The site on RsoA, a sigma-O factor regulatory protein from Bacillaceae, posed a problem of mixed chemistry. Its helices presented hydrocarbon side chains among lysines and acidic residues, so a binder had to cover greasy surface while accommodating the charges beside it. The binder here was a nanobody, and every structure and effect on binding was computed rather than measured.

Target sequence: MCDCLRKEKKFNEVVNDFEPKIKKVLINTPFQEREDLEQELKMKIYQKIETLDEIEAPGFVEFLHELT

Starting nanobody: QVQLVESGGGLAKPGGSLRLSCVATGTISSLLFAGWYRQAPGKDRELVAEIYSPSLTIYADSVKGRFTISRDDAKNAVYLQMSDLKSEDTAVYYCNIGELAVVGGRVDEDSYWGQGTRVTVSS

The predicted pose of the binder on its target:
Amino acid sequence: MCDCLRKEKKFNEVVNDFEPKIKKVLINTPFQEREDLEQELKMKIYQKIETLDEIEAPGFVEFLHELT
Amino acid sequence: QVQLVESGGGLAKPGGSLRLSCVATGTISSLLFAGWYRQAPGKDRELVAEIYSPSLTIYADSVKGRFTISRDDAKNAVYLQMSDLKSEDTAVYYCNIGELAVVGGRVDEDSYWGQGTRVTVSS
Repeated sequence: MCDCLRKEKKFNEVVNDFEPKIKKVLINTPFQEREDLEQELKMKIYQKIETLDEIEAPGFVEFLHELT
Repeated sequence: QVQLVESGGGLAKPGGSLRLSCVATGTISSLLFAGWYRQAPGKDRELVAEIYSPSLTIYADSVKGRFTISRDDAKNAVYLQMSDLKSEDTAVYYCNIGELAVVGGRVDEDSYWGQGTRVTVSS
């Protein structure tokens, strides 16, 4: 398994752990703004994971941008 | 206003155990990131452990296999189980909680520190 796929799997696991909490913090956010703010929250989570994991894959970061 | 209440420090013998607790009071987002840091006299504050989710916990090399960080979301609490304590674990331990929230239509990030709890390991 290449490093980019391993990091993507780890990120997805962490985001899945946070999904109920992300929805909770957006509960009072207007519907029209929720998708953009959800993306911003996920990017903040990714940035914290990337800071702790000194291995970076530029293709993985580009992949995350395409998903949002 | 958020306040962190730390407890569980004290005196331990080498090979002993302590459990540190950190509870956030006040209104806080459920999107929490938490960790424990420590500072020994004459040294810089250093990371001990951080928890982001059940899938991602980080430990300093010096405590791996001896310390376990955990969290209780219902209580907004973070714990550090310390086992096989050594004299070099003597320090003031600080809880750090970071949160992500939506304020005024934007993502906001805040960080909070406890006042510290002293752990002394000596025979």

Numbering ran sequentially along each chain, without an antibody scheme. Each candidate carried mutations in the nanobody and was compared with the parent, the best design up to that point.

## Candidate 1

With S30->R and E50->S, the binder was predicted to be looser than the parent. S30 in CDR1 had grazed target K21, K24 and V25, and E50 in CDR2 had grazed target L52. The lysines may have repelled arginine, but no reliable pose emerged and the mutations were not separated.

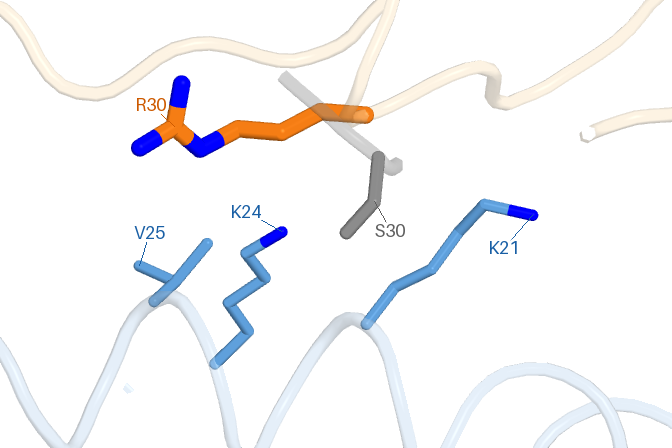
S30->R beside target K21, K24 and V25, with the old side chain gray, the new one orange and target residues blue. The close-ups each come from a single predicted structure, whose polar contacts are dashed; the text follows the consensus of the predictions, so the two can differ.

## Candidate 2

With L31->K in CDR1, recognition was expected to deteriorate. Leucine had rested against target F18, K21, I22 and V25, whereas the lysine variant could not be placed with confidence. This largely hydrophobic patch probably offered a positive charge nothing in return for shedding water.

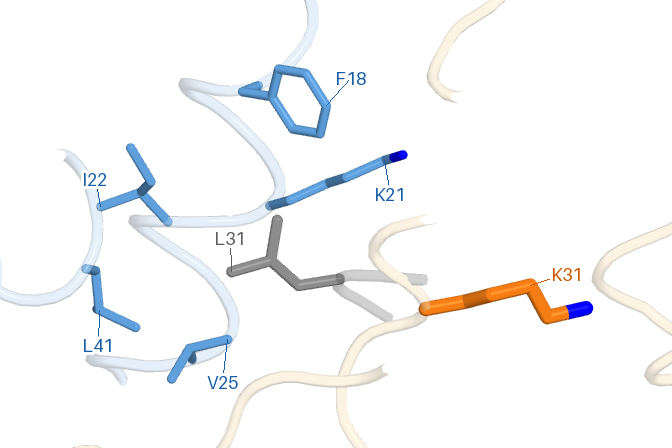
L31->K among target F18, K21, I22, V25 and L41.

## Candidate 3

The complex bearing Y52->V in CDR2 was modelled as tighter than the parent's. Tyrosine had lain against target K48 and L52, while valine met F18. Binder E50 gained a salt bridge to target K48, and binder E109 switched its bridge from K48 to K44. Removing the ring plausibly made room for this rearrangement. The candidate became the parent.

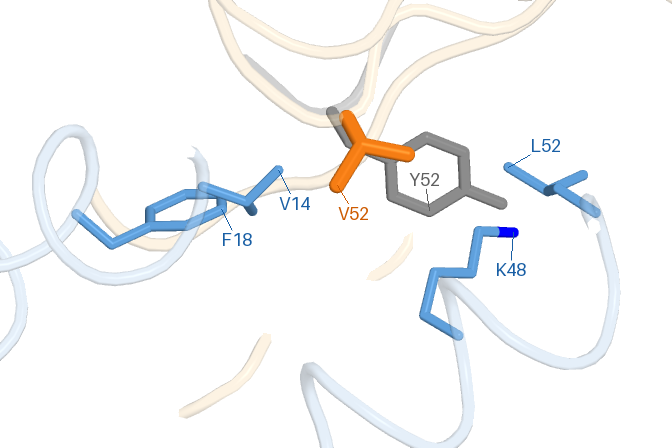
Y52->V near target V14, F18, K48 and L52.

## Candidate 4

After S29->V, V52->L and I58->W, computed binding was worse than the parent's. In CDR1, V29 made firmer contact with target V25. In CDR2, the new leucine traded target F18 for K48 and I49, and tryptophan traded target L52 for I55. Binder L31 and F33 both lost target F18, although binder L32 gained it. The added bulk may have displaced the loops.

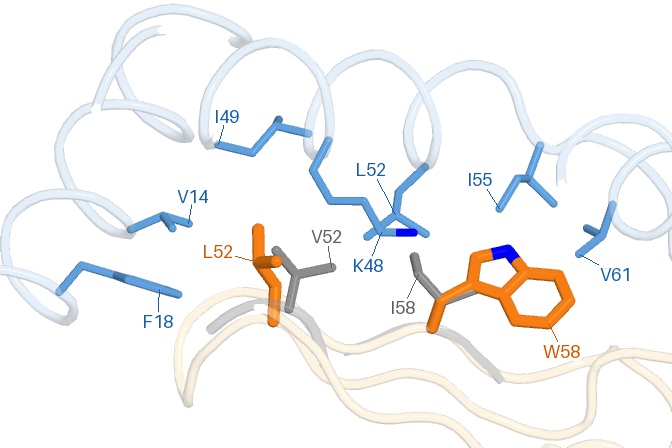
V52->L and I58->W near target F18, K48, I49, L52 and I55, with the old binder laid onto the new pose.

## Candidate 5

Following S30->A, T57->I and D108->E, predicted binding remained comparable, and the parent was retained. Alanine touched target K21 as serine had, while positions 57 in CDR2 and 108 in CDR3 made no lasting contact. Binder L32 took over contacts with target F18 and I45 from its neighbours, apparently an even exchange.

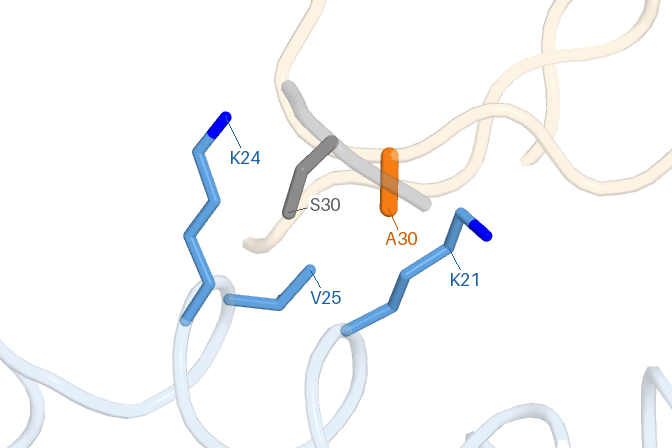
S30->A beside target K21, K24 and V25.

## Candidate 6

L31->F, set against the parent, was computed to be weaker. The ring kept leucine's partners and also reached target L41, but binder F33 lost target I45 and binder E50 no longer packed against target K48. The larger side chain may have gained its reach at its neighbours' expense.

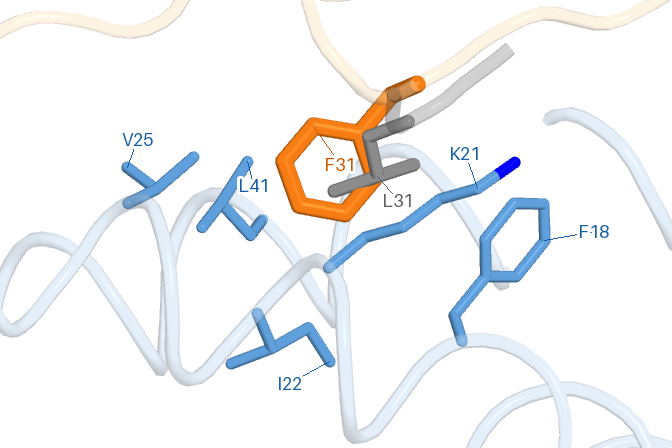
L31->F among target F18, K21, I22, V25 and L41.

## Candidate 7

With S55->A, L56->R and V102->L, the binder was predicted to be looser. In CDR2, alanine forfeited serine's hydrogen bonds to target D17, and arginine abandoned target K10, V14 and I49 for L52 and salt bridges with D53 and E56. In CDR3, L102 added target L37 to its V25 contact. Exposed ion pairs perhaps compensated poorly for lost hydrogen bonds and packing.

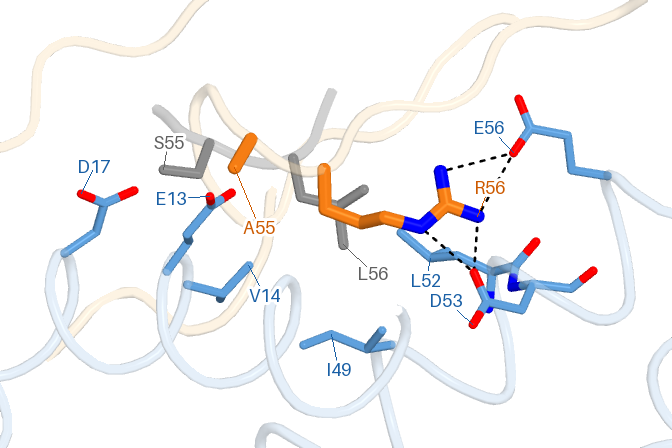
L56->R and S55->A near target V14, D17, I49, D53 and E56.

## Candidate 8

With F33->Y in CDR1, recognition was expected to deteriorate. Phenylalanine had touched target F18, I45 and K48, but tyrosine kept only K48. The added hydroxyl was probably ill suited to these nonpolar surroundings.

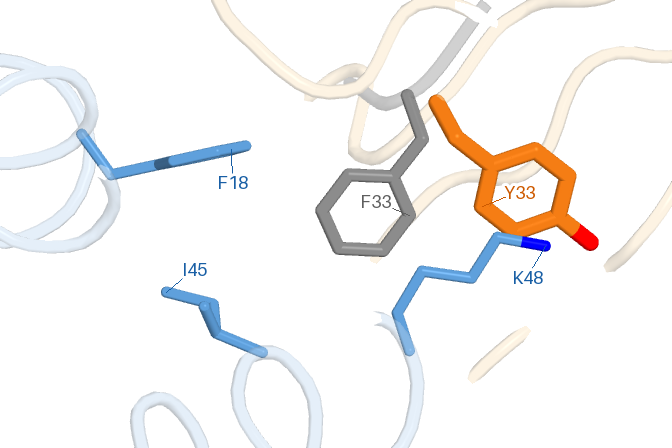
F33->Y beside target F18, I45 and K48.

## Candidate 9

The complex bearing G105->E in CDR3 was modelled as about as tight as the parent's, and the mutation was not kept. Glycine had skimmed target E33 and L37, while glutamate lay against E33. Extra contact may have offset the repulsion between like charges.

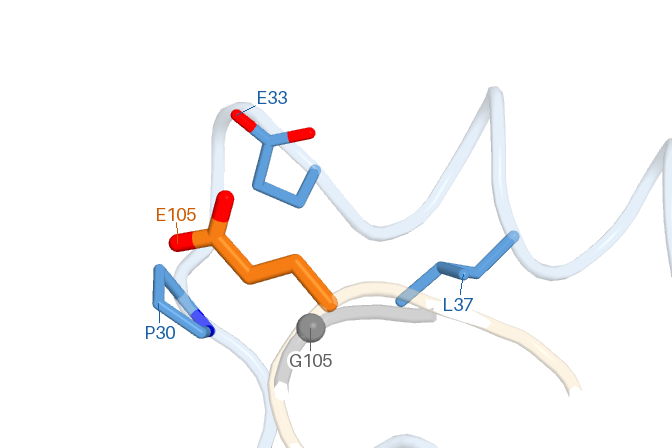
G105->E near target P30, E33 and L37.

## Candidate 10

After L31->V and L32->A in CDR1, computed binding was better than the parent's. Valine preserved the contacts with target F18, K21, I22 and V25, and position 32 still only brushed F18. Binder S30 gained a hydrogen bond to the backbone of target K21, and binder V102 reached target L37. The trimmed loop may have seated more snugly, though neither mutation could be credited alone. Both were carried forward.

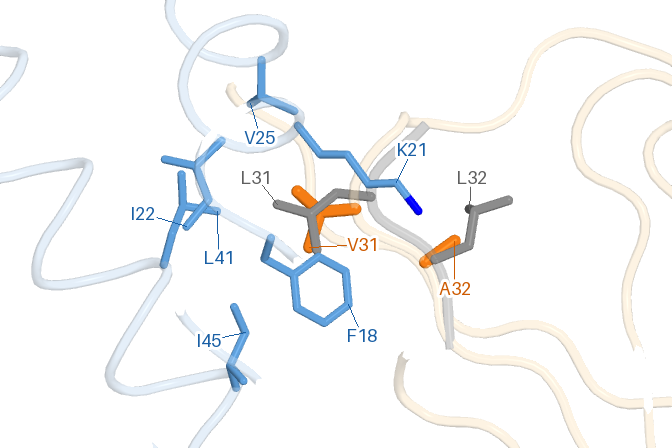
L31->V and L32->A near target F18, K21, I22, V25 and I45.

## Candidate 11

Following E50->D and S53->D in CDR2, predicted binding deteriorated sharply, leaving no trustworthy pose. E50 had formed a salt bridge with target K48, and S53 a hydrogen bond with target D17. The shorter acid may have fallen short of the lysine, while aspartate at 53 would have faced another carboxylate.

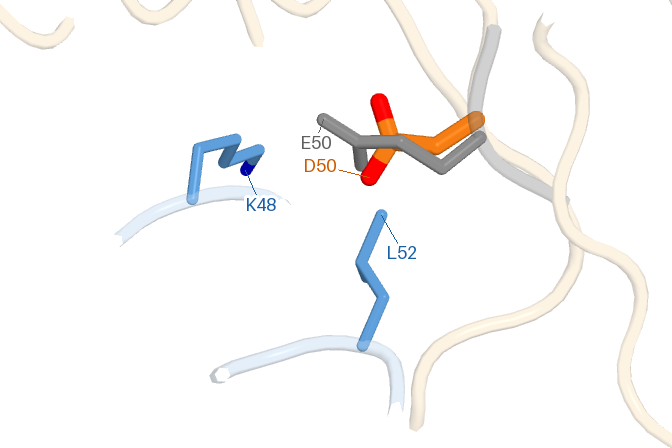
E50->D near target K48 and L52, with the variant laid onto the earlier design's pose.

## Candidate 12

S30->L, V52->R and A101->P together were computed to bind far more weakly than the parent, with no dependable pose. Leucine could not supply serine's hydrogen bond to target K21, arginine put bulk and charge near target F18 and K48, and proline constrained CDR3 near target V25. Any of these might have been responsible.

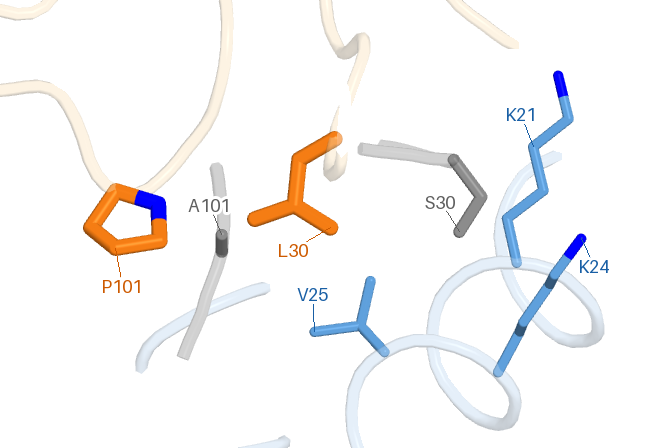
S30->L and A101->P near target K21, K24 and V25, with the variant laid onto the earlier design's pose.

## Candidate 13

With S30->G and S53->V, the binder was predicted to be looser. Glycine lost the hydrogen bond and close contact with target K21. Valine added target V14 but could not hydrogen-bond to D17, and binder P54 also slipped off D17. The new nonpolar contacts seemingly failed to repay the polar losses.

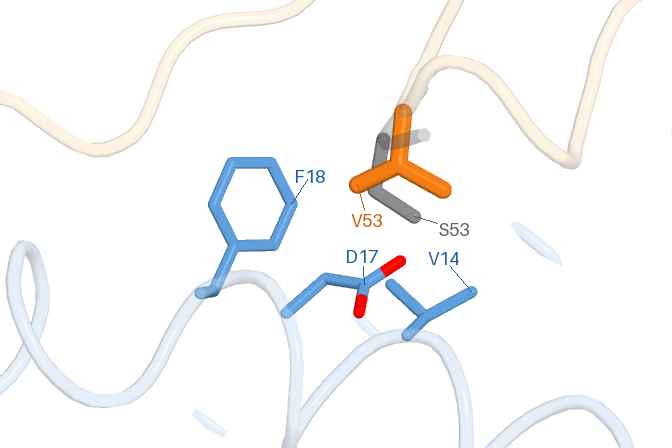
S53->V beside target V14, D17 and F18.

## Candidate 14

With S30->A, A34->M and T57->I, recognition was expected to improve, and this became the parent. Alanine gave up the hydrogen bond but touched target K24 as well as K21. Neither M34 in CDR1 nor I57 contacted the target steadily. S30->A and T57->I had also appeared in the neutral candidate 5, so methionine or the changed background may have mattered, but the contacts did not settle this.

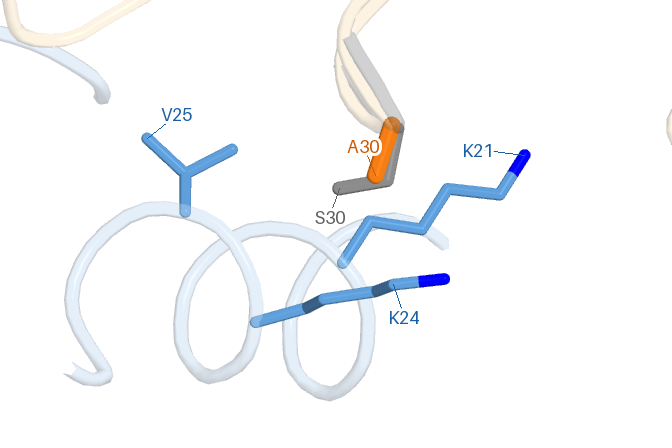
S30->A beside target K21, K24 and V25.

## Candidate 15

The complex bearing V31->F was modelled as looser than the parent's. The ring exchanged target I45 for L41. Binder F33 again lost target I45, and framework D73 lost its salt bridge to target K21. As in candidate 6, an aromatic ring seemed too large here.

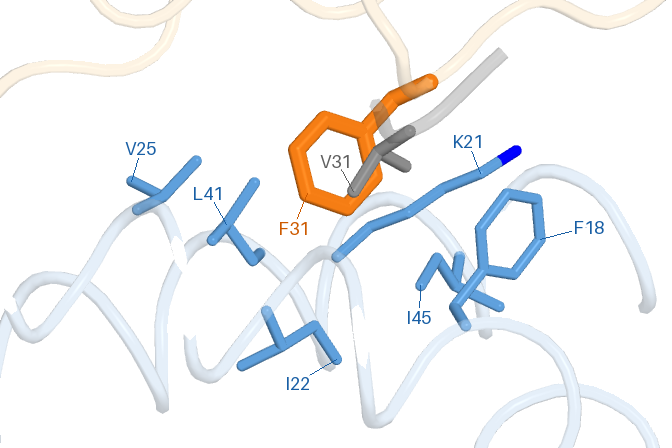
V31->F among target F18, K21, I22, V25, L41 and I45.

## Candidate 16

After I58->P, computed binding was worse than the parent's. Proline still touched target L52, but binder E50 lost that residue and binder V31 lost target I22. Proline, which is rigid and lacks an amide hydrogen, may have distorted the strand leaving CDR2.

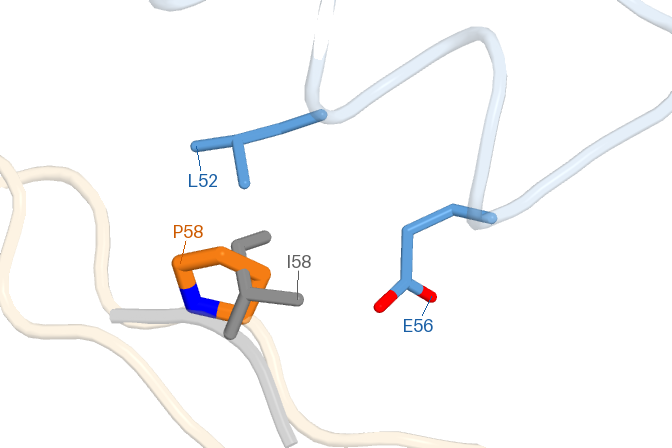
I58->P near target L52 and E56.

## Candidate 17

Following A32->N in CDR1, predicted binding improved, and the mutation was kept. Both residues made only glancing contact with target F18, and nothing else at the interface changed, so the contacts left the gain unexplained.

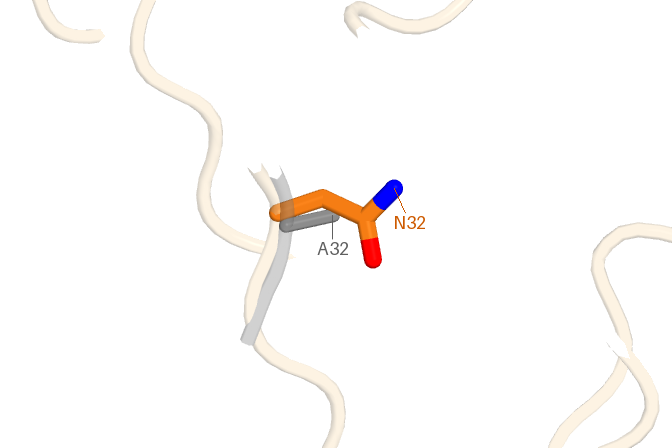
A32->N, with no target residue close enough to be drawn.

## The final design and the site's preferences

Candidate 17 was the best overall, with a confidently modelled interface and predicted binding far better than at the start. It carried S30->A, L31->V, L32->N, A34->M, Y52->V and T57->I.

Final nanobody: QVQLVESGGGLAKPGGSLRLSCVATGTISAVNFMGWYRQAPGKDRELVAEIVSPSLIIYADSVKGRFTISRDDAKNAVYLQMSDLKSEDTAVYYCNIGELAVVGGRVDEDSYWGQGTRVTVSS

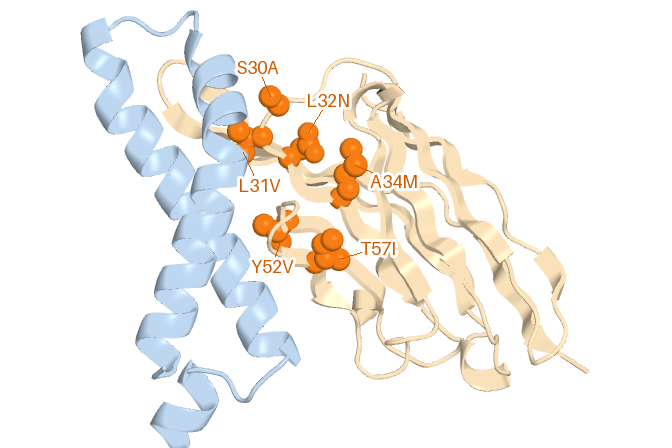
The final complex, with the target pale blue, the binder pale orange and side chains that differ from the start as orange spheres.

The predictions favored a close-fitting nonpolar core: a compact aliphatic residue at binder position 31 against target F18, K21, I22 and V25, phenylalanine at 33 against F18, I45 and K48, and valine rather than tyrosine at 52. Around it, binder L56 covered target V14 and I49, and binder I58 covered target L52. Binder L100 and V107, never varied, rested on target L41.

At the polar rim, the favored designs kept serines at 53 and 55 to hydrogen-bond with target D17, E50 to pair with target K48, and D73 to pair with target K21. Position 30 held a small serine or alanine. Support for these preferences was less direct, because 30, 50, 53 and 55 changed only alongside other positions and 73 never changed.

The clearest things to avoid were lysine or phenylalanine at 31, tyrosine at 33 and proline at 58. Combinations that enlarged position 52 or removed the hydrogen bonds to target D17 were also predicted to weaken binding.